Changing a nanobody against a Scytonema SH3 domain-containing protein

The target, an SH3 domain-containing protein from an unclassified Scytonema: MLGCPQYDTWYVFKNHVDIQPETSGSIAEVLVINAPSGLNVREQADTSARELGKIPNGSKVYVYGEGKDNDGLRWIQVKSNNWVASNGWVATEYLKILSVR

The starting nanobody binder, numbered sequentially along its chain: QVQLQESGGGLVQPGGSLRLSCAASGLVDSIAAMGWFRQAPGKEREFVAMIEIIFGGTDYADSVKGRFTISRDNGKNTVYLQMDSLKPEDTAVYYCAAQNTWTSRRRREERYDSWGQGTQVTVSS

In silico complex, binder last:
């Protein structure tokens, strides 16, 4: 059957709700820069914290909450998105601000 | 791009006060922080004060703590430096600067990507 196996895959994929339709509460939209291997999203604002995933270089994401200084870096929160299924922390030096709320 | 325009410089006696203003225009929504640097004749440009635009956090050089206050006007993308108890060693050209990244290295001038033309402050008896 032409395309039948693929329609099951795309049907499941199409039933996924967009995980970041809501921008309420974000403080800024940012661009990931200077992270050729991707930007680590960590469980805590700490360079030794468990890595939850990576956001690709060049991606646009929303950031939330207040900045936090630790380990000689500044950290900000991201919420679950297409690349990381839970909330986490990223180092802000790899973020260029596109628009502040 | 972000354009910065300083104003409020001038001549003042020791112990006096001045208020500097810095108005930002252009892509102001990309500004993470604004601050002030100064350069006296024959000296390197040095950090004075900064304020984070969203978070409101401030930082001051030790030489100005307790005498200078940085603040912002929420409605105009304008930052102010209130300079009280001025001393002759405060004489310098004061530059407004802005950065588009939140960094722990708030005092490093290479972290500021937009700069004003400077305004002269002279403190002399």
């Amino acid at each position: 059957m032409l395309g039948c196996p693929q329609y099951d895959t795309w049907y499941v994929f199409k039933n996924h709700v967009d995980i970041q339709p809501e921008t309420s509460g974000s403080i800024a939209e940012v661009l990931v820069i200077n992270a050729p291997s991707g930007l680590n999203v960590r469980e805590q604002a700490d360079t030794s914290a468990r890595e939850l995933g990576k956001i690709p270089n060049g991606s646009k994401v929303y950031v939330y909450g207040e900045g936090k200084d630790n380990d000689g870096l500044r950290w900000i929160q991201v919420k679950s998105n297409n690349w990381v299924a839970s909330n986490g922390w990223v180092a802000t030096e790899y973020l260029k601000i596109l628009s502040v709320r | 791009q972000v354009q910065l325009q300083e104003s409020g410089g001038g001549l003042v006696q020791p112990g006096g006060s001045l208020r500097l203003s810095c108005a930002a225009s252009g892509l102001v929504d990309s500004i993470a922080a604004m601050g002030w640097f100064r350069q006296a004749p024959g000296k390197e440009r040095e950090f004075v004060a900064m304020i984070e635009i969203i978070f409101g956090g401030t930082d001051y050089a030790d030489s100005v703590k307790g005498r200078f206050t940085i603040s912002r006007d929420n409605g105009k993308n304008t930052v102010y430096l209130q300079m009280d108890s001025l001393k002759p060693e405060d004489t310098a050209v004061y530059y407004c600067a802005a950065q588009n990244t939140w960094t722990s290295r708030r005092r490093r001038e290479e972290r500021y990507d937009s700069w004003g033309q400077g305004t002269q402050v002279t403190v002399s008896s």

All structures and binding outcomes here are computer predictions, not measurements.

Round 1. The model's output for Glu52Arg, in the binder's CDR2, was impaired binding. Glu52 had formed a salt bridge with the target's Arg74, and the variant could not be placed reliably. Reversing the charge probably turned an attraction into a repulsion. The starting sequence remained the working design.

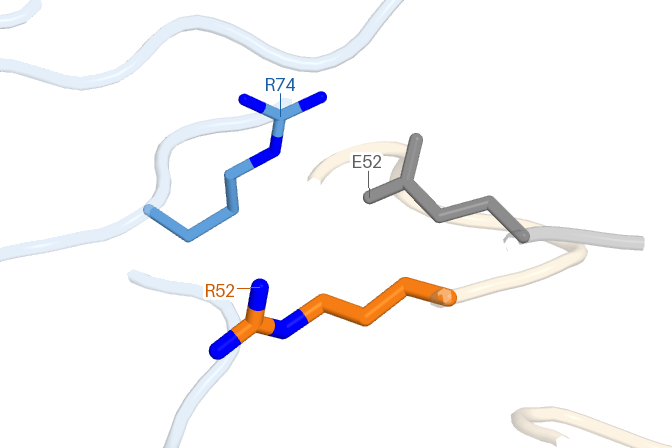
Glu52Arg beside the target's Arg74, with the old side chain in gray, the new one in orange and target residues in blue. Only one of the repeated predictions is pictured each time, with dashes for its possible hydrogen bonds; the description keeps to bonds found in a majority of the models.

Round 2. Applied to the working design, Ser104Lys in CDR3 was predicted to be roughly binding-neutral. Serine had hydrogen-bonded to the backbone of the target's Gly72 and rested against Leu73. Lysine lost that bond but lay against both residues, so packing by its long carbon chain, with small shifts elsewhere, may have compensated. The change was not kept.

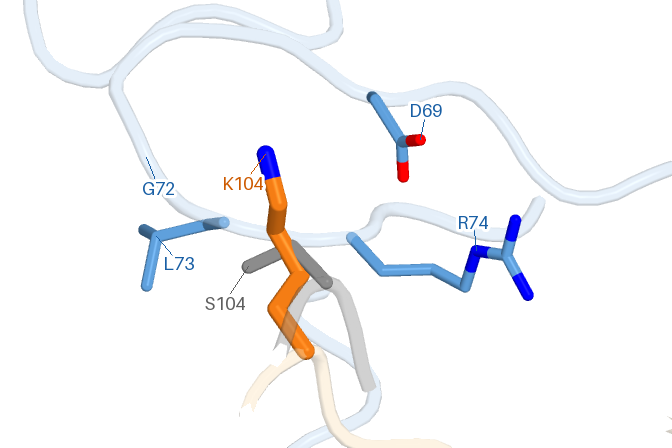
Ser104Lys with the target's Asp69, Gly72, Leu73 and Arg74.

Round 3. With Thr101Ile in CDR3, predicted affinity stayed about where it was. Isoleucine preserved threonine's packing against the target's Glu93 but, lacking a hydroxyl, lost the hydrogen bond to the Leu95 backbone. A new contact between the binder's Ala32 and the target's Ile97 may have offset this. Thr101 was retained.

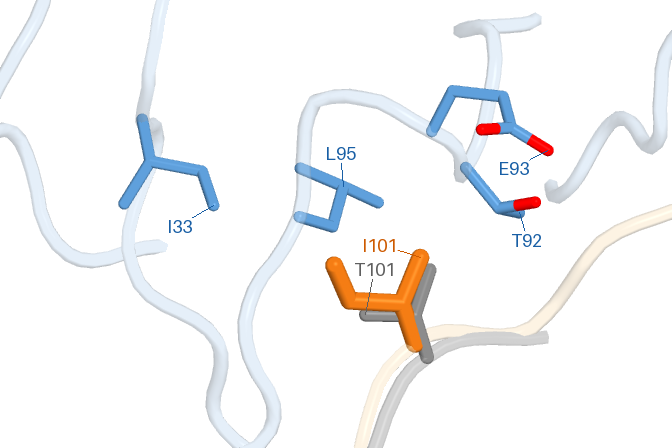
Thr101Ile with the target's Thr92, Glu93 and Leu95.

Round 4. Modelling Arg106Lys in CDR3 gave essentially unaltered binding. Arginine had formed a salt bridge with the target's Asp69 while sitting near the like-charged Arg74. Lysine lost the bridge and remained near Arg74, suggesting that this particular pairing was dispensable while a positive charge remained. The working design kept arginine.

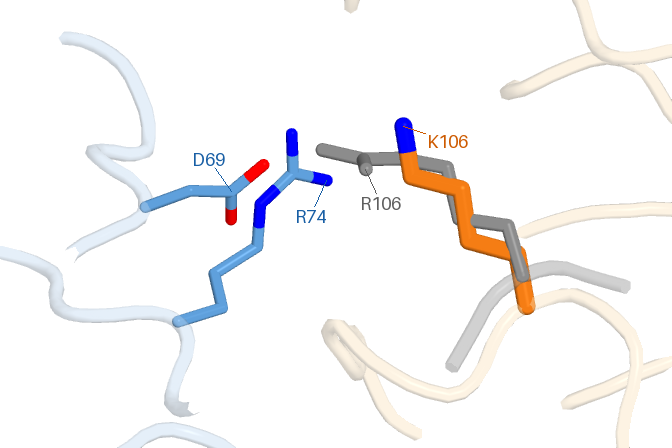
Arg106Lys with the target's Asp69 and Arg74.

Round 5. Ser30Asp/Arg106Lys, in CDR1 and CDR3, disfavored binding in the model. Ser30 had only grazed the target's Ile97 and Leu98, Arg106 had paired with Asp69, and the variant had no dependable pose. Since the lysine alone had been neutral, suspicion fell on placing a charged aspartate beside hydrophobic residues, though Ser30Asp was never tried alone. Both changes were dropped.

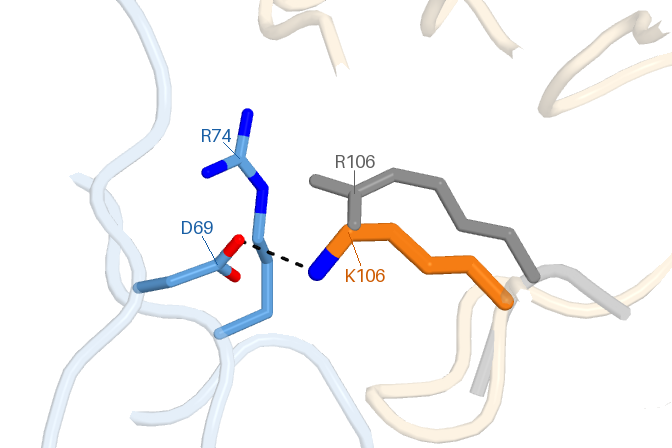
The Arg106Lys part of the pair, with the target's Asp69 and Arg74.

Round 6. With Asn100Trp/Thr103Asp, both in CDR3, computed affinity fell. Asn100 had made a backbone-to-backbone hydrogen bond with the target's Ile97, and Thr103 had lightly brushed Arg74 and Thr92. No convincing complex emerged. Either the bulky ring or the added charge could have disturbed the loop, and neither was kept.

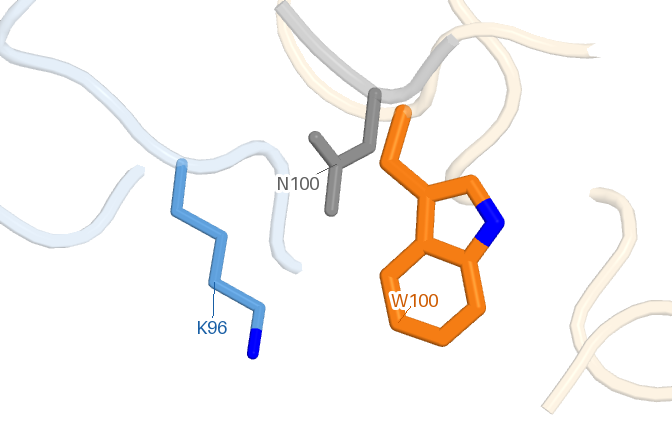
Asn100Trp near the target's Lys96, overlaid on the earlier design's pose.

Round 7. The prediction for Ile54Gln, in CDR2, was improved binding. Glutamine packed against the target's Val100, as isoleucine had, while the binder's Trp102 gained contacts with the target's Ala28, Val30 and Ile76. The benefit may therefore have been indirect, with a more flexible side chain letting the tryptophan settle against hydrophobic strand residues. This variant became the working design.

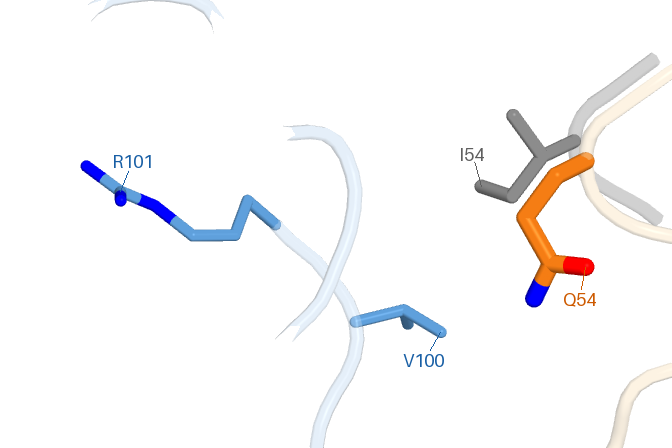
Ile54Gln with the target's Val100 and Arg101.

Round 8. Applied to the new working design, Asn100Glu/Ser104Tyr in CDR3 was predicted to disfavor binding. The original residues had hydrogen-bonded to the target's backbone at Ile97 and Gly72, respectively, and the variant's placement was uncertain. A new charge and a large ring arrived together, so their effects could not be separated. The pair was discarded.

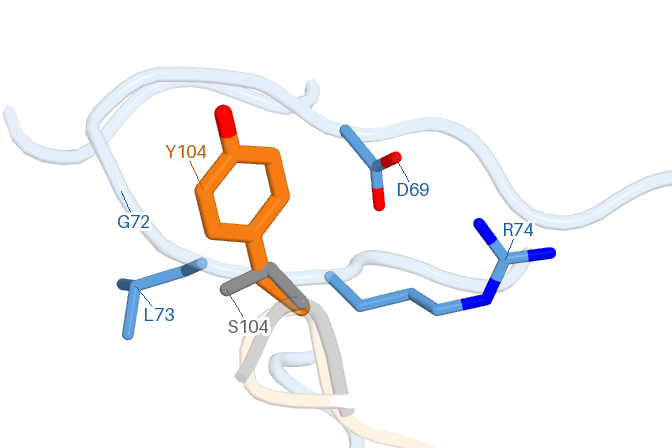
The Ser104Tyr part of the pair, with the target's Asp69, Gly72, Leu73 and Arg74.

Round 9. With Arg106Leu, predicted affinity fell sharply, and no trustworthy pose remained. Leucine could not replace arginine's salt bridge to the target's Asp69. Lysine had lost that bridge harmlessly in the starting design, so the likelier problem was exchanging a long, positive side chain for a branched hydrophobic one. Arg106 stayed.

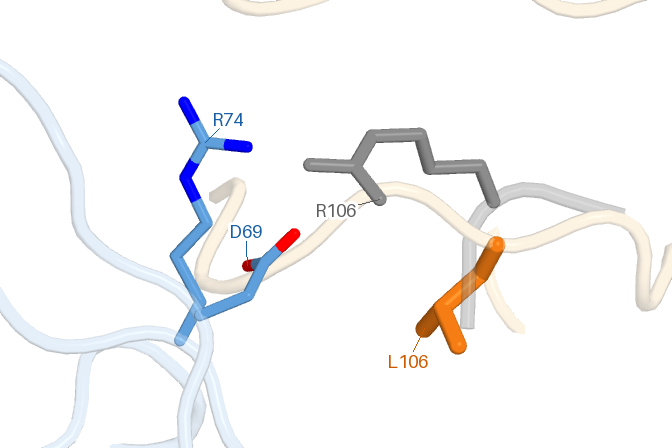
Arg106Leu with the target's Asp69 and Arg74, overlaid on the earlier pose.

Round 10. The model returned impaired binding for Ser104Gly and could not settle on a complex. Glycine had no side chain to bond with the target's Gly72 or lean on Leu73, and it may also have loosened CDR3. Given the earlier tolerance of lysine, having some side chain here seemed to matter more than the hydrogen bond itself. Serine was retained.

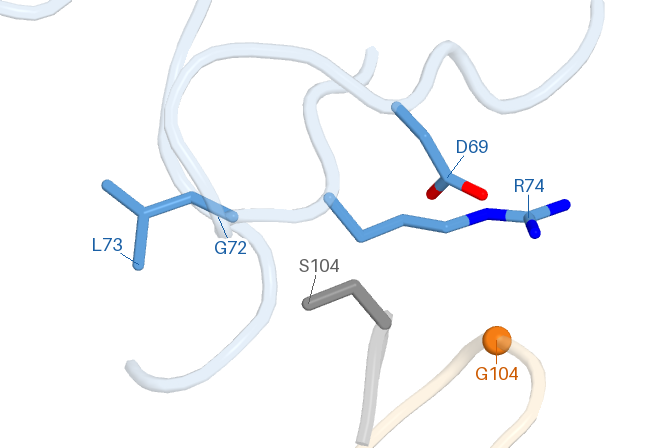
Ser104Gly with the target's Gly72, Leu73 and neighbors, overlaid on the earlier pose.

Round 11. Thr101Glu strongly disfavored binding in the prediction, leaving no reliable pose. Threonine had packed against the target's Glu93 and bonded to the Leu95 backbone. Glutamate plausibly brought a repelling charge next to Glu93, and it lacked the hydroxyl for that bond. It was not adopted.

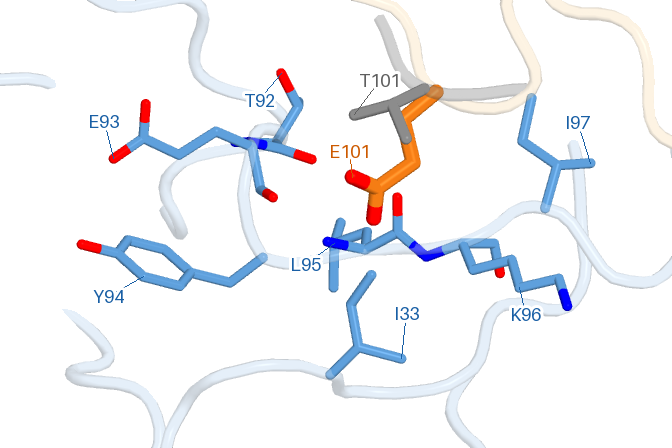
Thr101Glu with the target's Glu93, Leu95 and neighbors, overlaid on the earlier pose.

Round 12. With Gln54Val, modelled affinity fell. Glutamine had rested on the target's Val100, whereas the valine variant could not be positioned with confidence. Valine, like the original isoleucine, branches close to the backbone, and both fared worse than glutamine, which suggested that reach and flexibility counted for more here than hydrophobicity. Gln54 stayed.

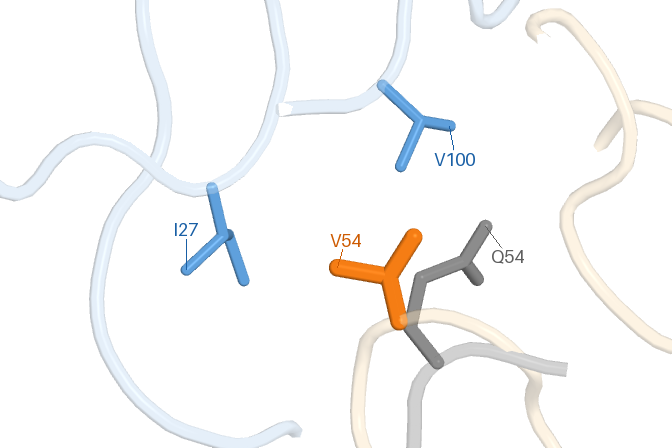
Gln54Val with the target's Ile27 and Val100.

Round 13. The computed result for Thr101Asn was severely impaired binding, without a dependable complex. Asparagine is neutral and can donate hydrogen bonds, yet it apparently could not reproduce threonine's fit against the target's Glu93 and Leu95. Charge alone therefore could not account for this position's sensitivity. The change was rejected.

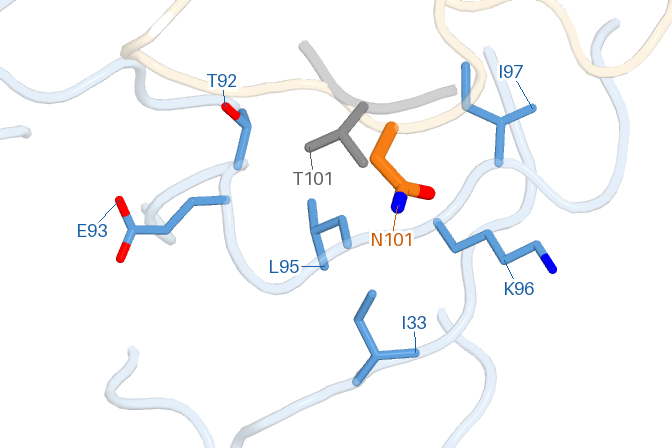
Thr101Asn with the target's Thr92, Glu93, Leu95 and Ile97.

Round 14. Applied to the working design, Arg106Met disfavored predicted binding, though less severely than leucine had. Its pose was again unresolved. Methionine preserved some of arginine's length and flexibility but offered no charge to the target's Asp69, consistent with a preference for a long, positive residue. Arginine remained in place.

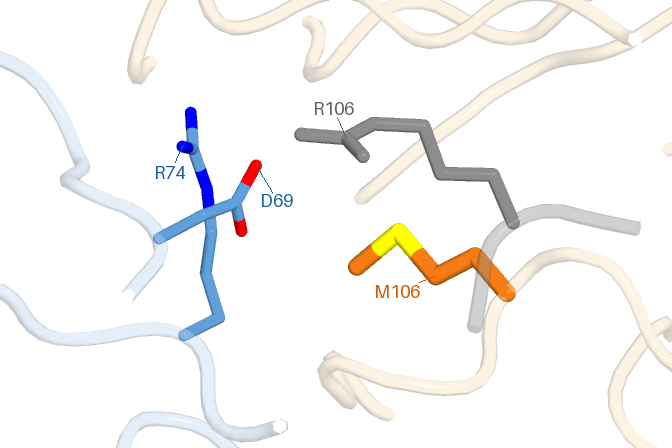
Arg106Met with the target's Asp69 and Arg74.

Round 15. With Glu52Ala, expected affinity dropped steeply, and the model found no secure placement. Alanine removed the salt bridge to the target's Arg74 without introducing a repelling charge. Together with the arginine variant, this implied that the acidic side chain itself was valuable. Glu52 was kept.

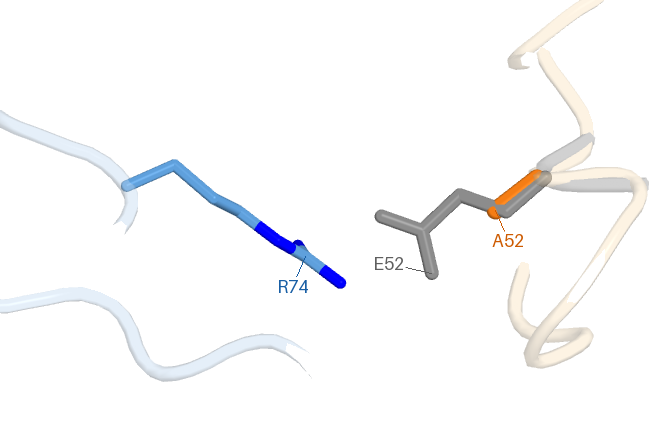
Glu52Ala with the target's Arg74, overlaid on the earlier pose.

Round 16. The model's output for Phe55Arg/Ser104Gly, in CDR2 and CDR3, was greatly impaired binding, with no credible pose. Phe55 had lain against the target's Ile27, Glu66 and Gly67, and Ser104 against Leu73. The glycine alone had caused a smaller predicted loss, so arginine probably added to it, perhaps by bringing positive charge near the target's Arg74. Neither change was carried forward.

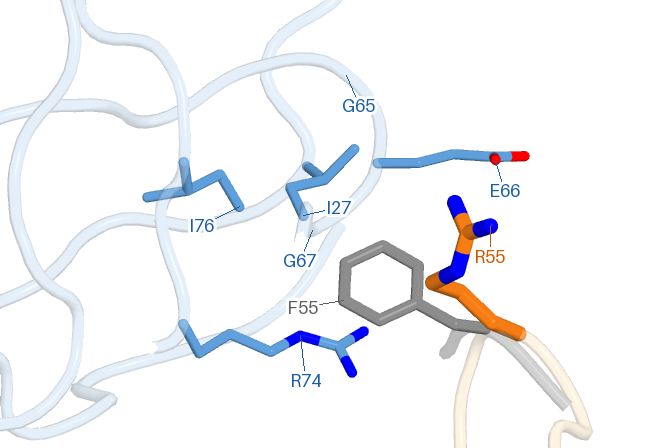
The Phe55Arg part of the pair, with the target's Ile27, Glu66, Gly67 and Arg74, overlaid on the earlier pose.

Round 17. Thr101Ile, now applied to the design carrying Gln54, strongly disfavored binding in the model and yielded no reliable complex. Isoleucine again lacked the hydroxyl that bonded to the target's Leu95 backbone, but the contacts did not explain why this had been tolerated in round 3. A neutral result evidently need not transfer between backgrounds, even ones a single residue apart. Threonine stayed.

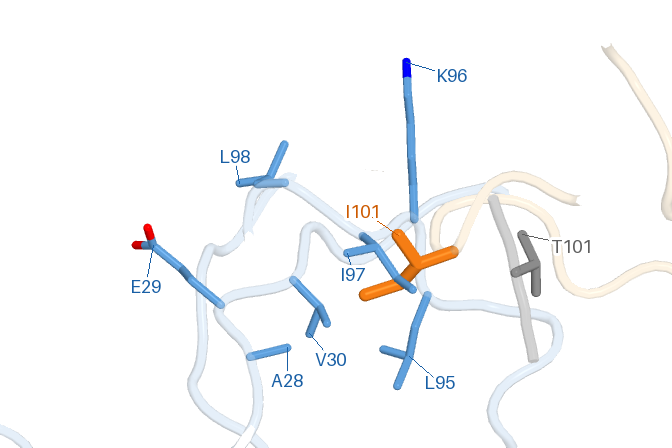
Thr101Ile with the target's Val30, Leu95 and Ile97, overlaid on the earlier pose.

Round 18. With Phe55Leu, predicted affinity rose substantially. Leucine gave up the ring's contacts with the target's Ile27, Glu66 and Gly67 and packed against Ile76 instead. The binder's Gln54 now reached Ile27, where Trp102 lost contact, and Thr103 packed against and hydrogen-bonded to the target's Glu93. Backbone bonds from the binder's Asp29 and Asn100 to the target's Val100 and Ile97 disappeared. The smaller hydrophobic side chain seemed to let the loops reseat, and this became the working design.

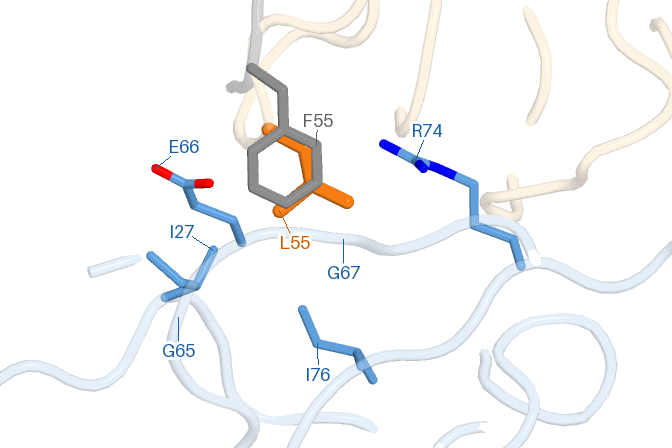
Phe55Leu with the target's Ile27, Glu66, Gly67 and Ile76.

Round 19. The prediction for Ser30Pro/Ile31Val, both in CDR1, was improved binding. Serine had scarcely reached the target's Ile97, whereas proline packed against Ile97, Leu98 and Val100. Valine, like the isoleucine before it, only skimmed Ile97. The binder's Asp29 gained packing and a salt bridge with the target's Lys96, while Leu55 lost its contact with Ile76. Proline's rigid, nonpolar ring plausibly suited this hydrophobic strand, but neither change was tested alone. Both were kept.

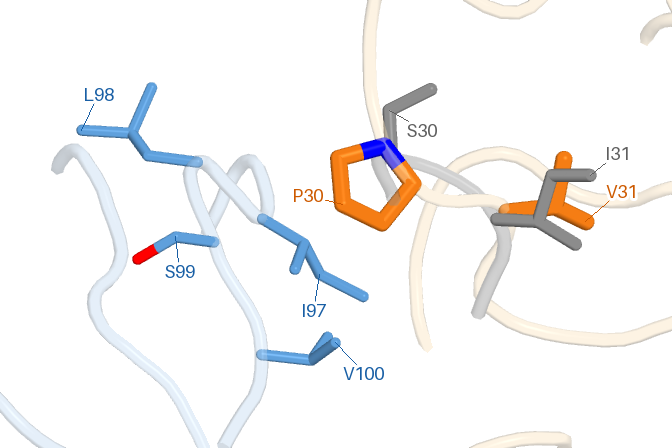
Ser30Pro/Ile31Val with the target's Ile97, Leu98, Ser99 and Val100.

The best design overall combined Ser30Pro/Ile31Val/Ile54Gln/Phe55Leu. It was predicted to bind far better than the start, with a confidently modelled interface.

Its sequence: QVQLQESGGGLVQPGGSLRLSCAASGLVDPVAAMGWFRQAPGKEREFVAMIEIQLGGTDYADSVKGRFTISRDNGKNTVYLQMDSLKPEDTAVYYCAAQNTWTSRRRREERYDSWGQGTQVTVSS

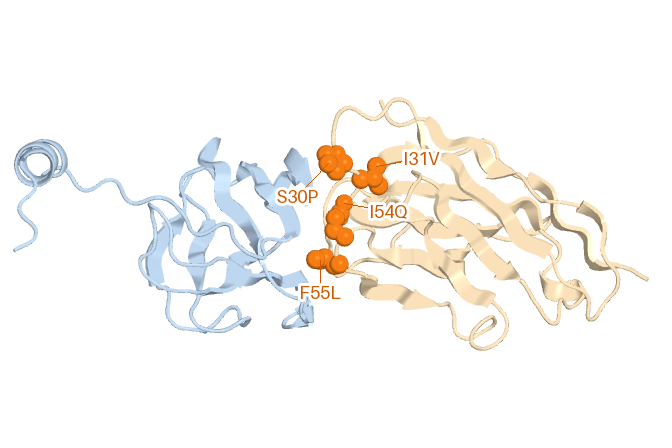
The final complex, with the target in pale blue, the binder in pale orange and side chains that differ from the start as orange spheres.

The predictions favored a binder that covered the target's hydrophobic strands and matched the charges around them. In CDR3, the large ring of Trp102 packed against the target's Val30, Val63, Thr92 and Ile97, although no replacement was tried. In CDR1, nonpolar Pro30, introduced alongside Val31, covered the target's Ile97, Leu98 and Val100. In CDR2, the model preferred flexible glutamine at position 54, against the target's Val100, and leucine over phenylalanine at 55, apparently for its effect on the surrounding fit.

Among the binder's polar positions, the predictions favored an acid at 52 for the target's Arg74 and a long, positive residue at 106 near its Asp69. Threonine was safest at 101, despite having no notable final contact, and serine suited 104, against the target's Gly72 and Leu73. The binder's Asp29 paired with the target's Lys96, while its Thr103 and Arg105 both engaged the target's Glu93, though none of these three was varied alone.

The predictions argued against removing or reversing the charge at binder position 52, valine at 54, replacing Thr101, glycine at 104 and hydrophobic residues at 106. Aspartate at 30 or 103, arginine at 55, tryptophan or glutamate at 100 and tyrosine at 104 appeared only in unfavorable pairs, so the case against each was less certain.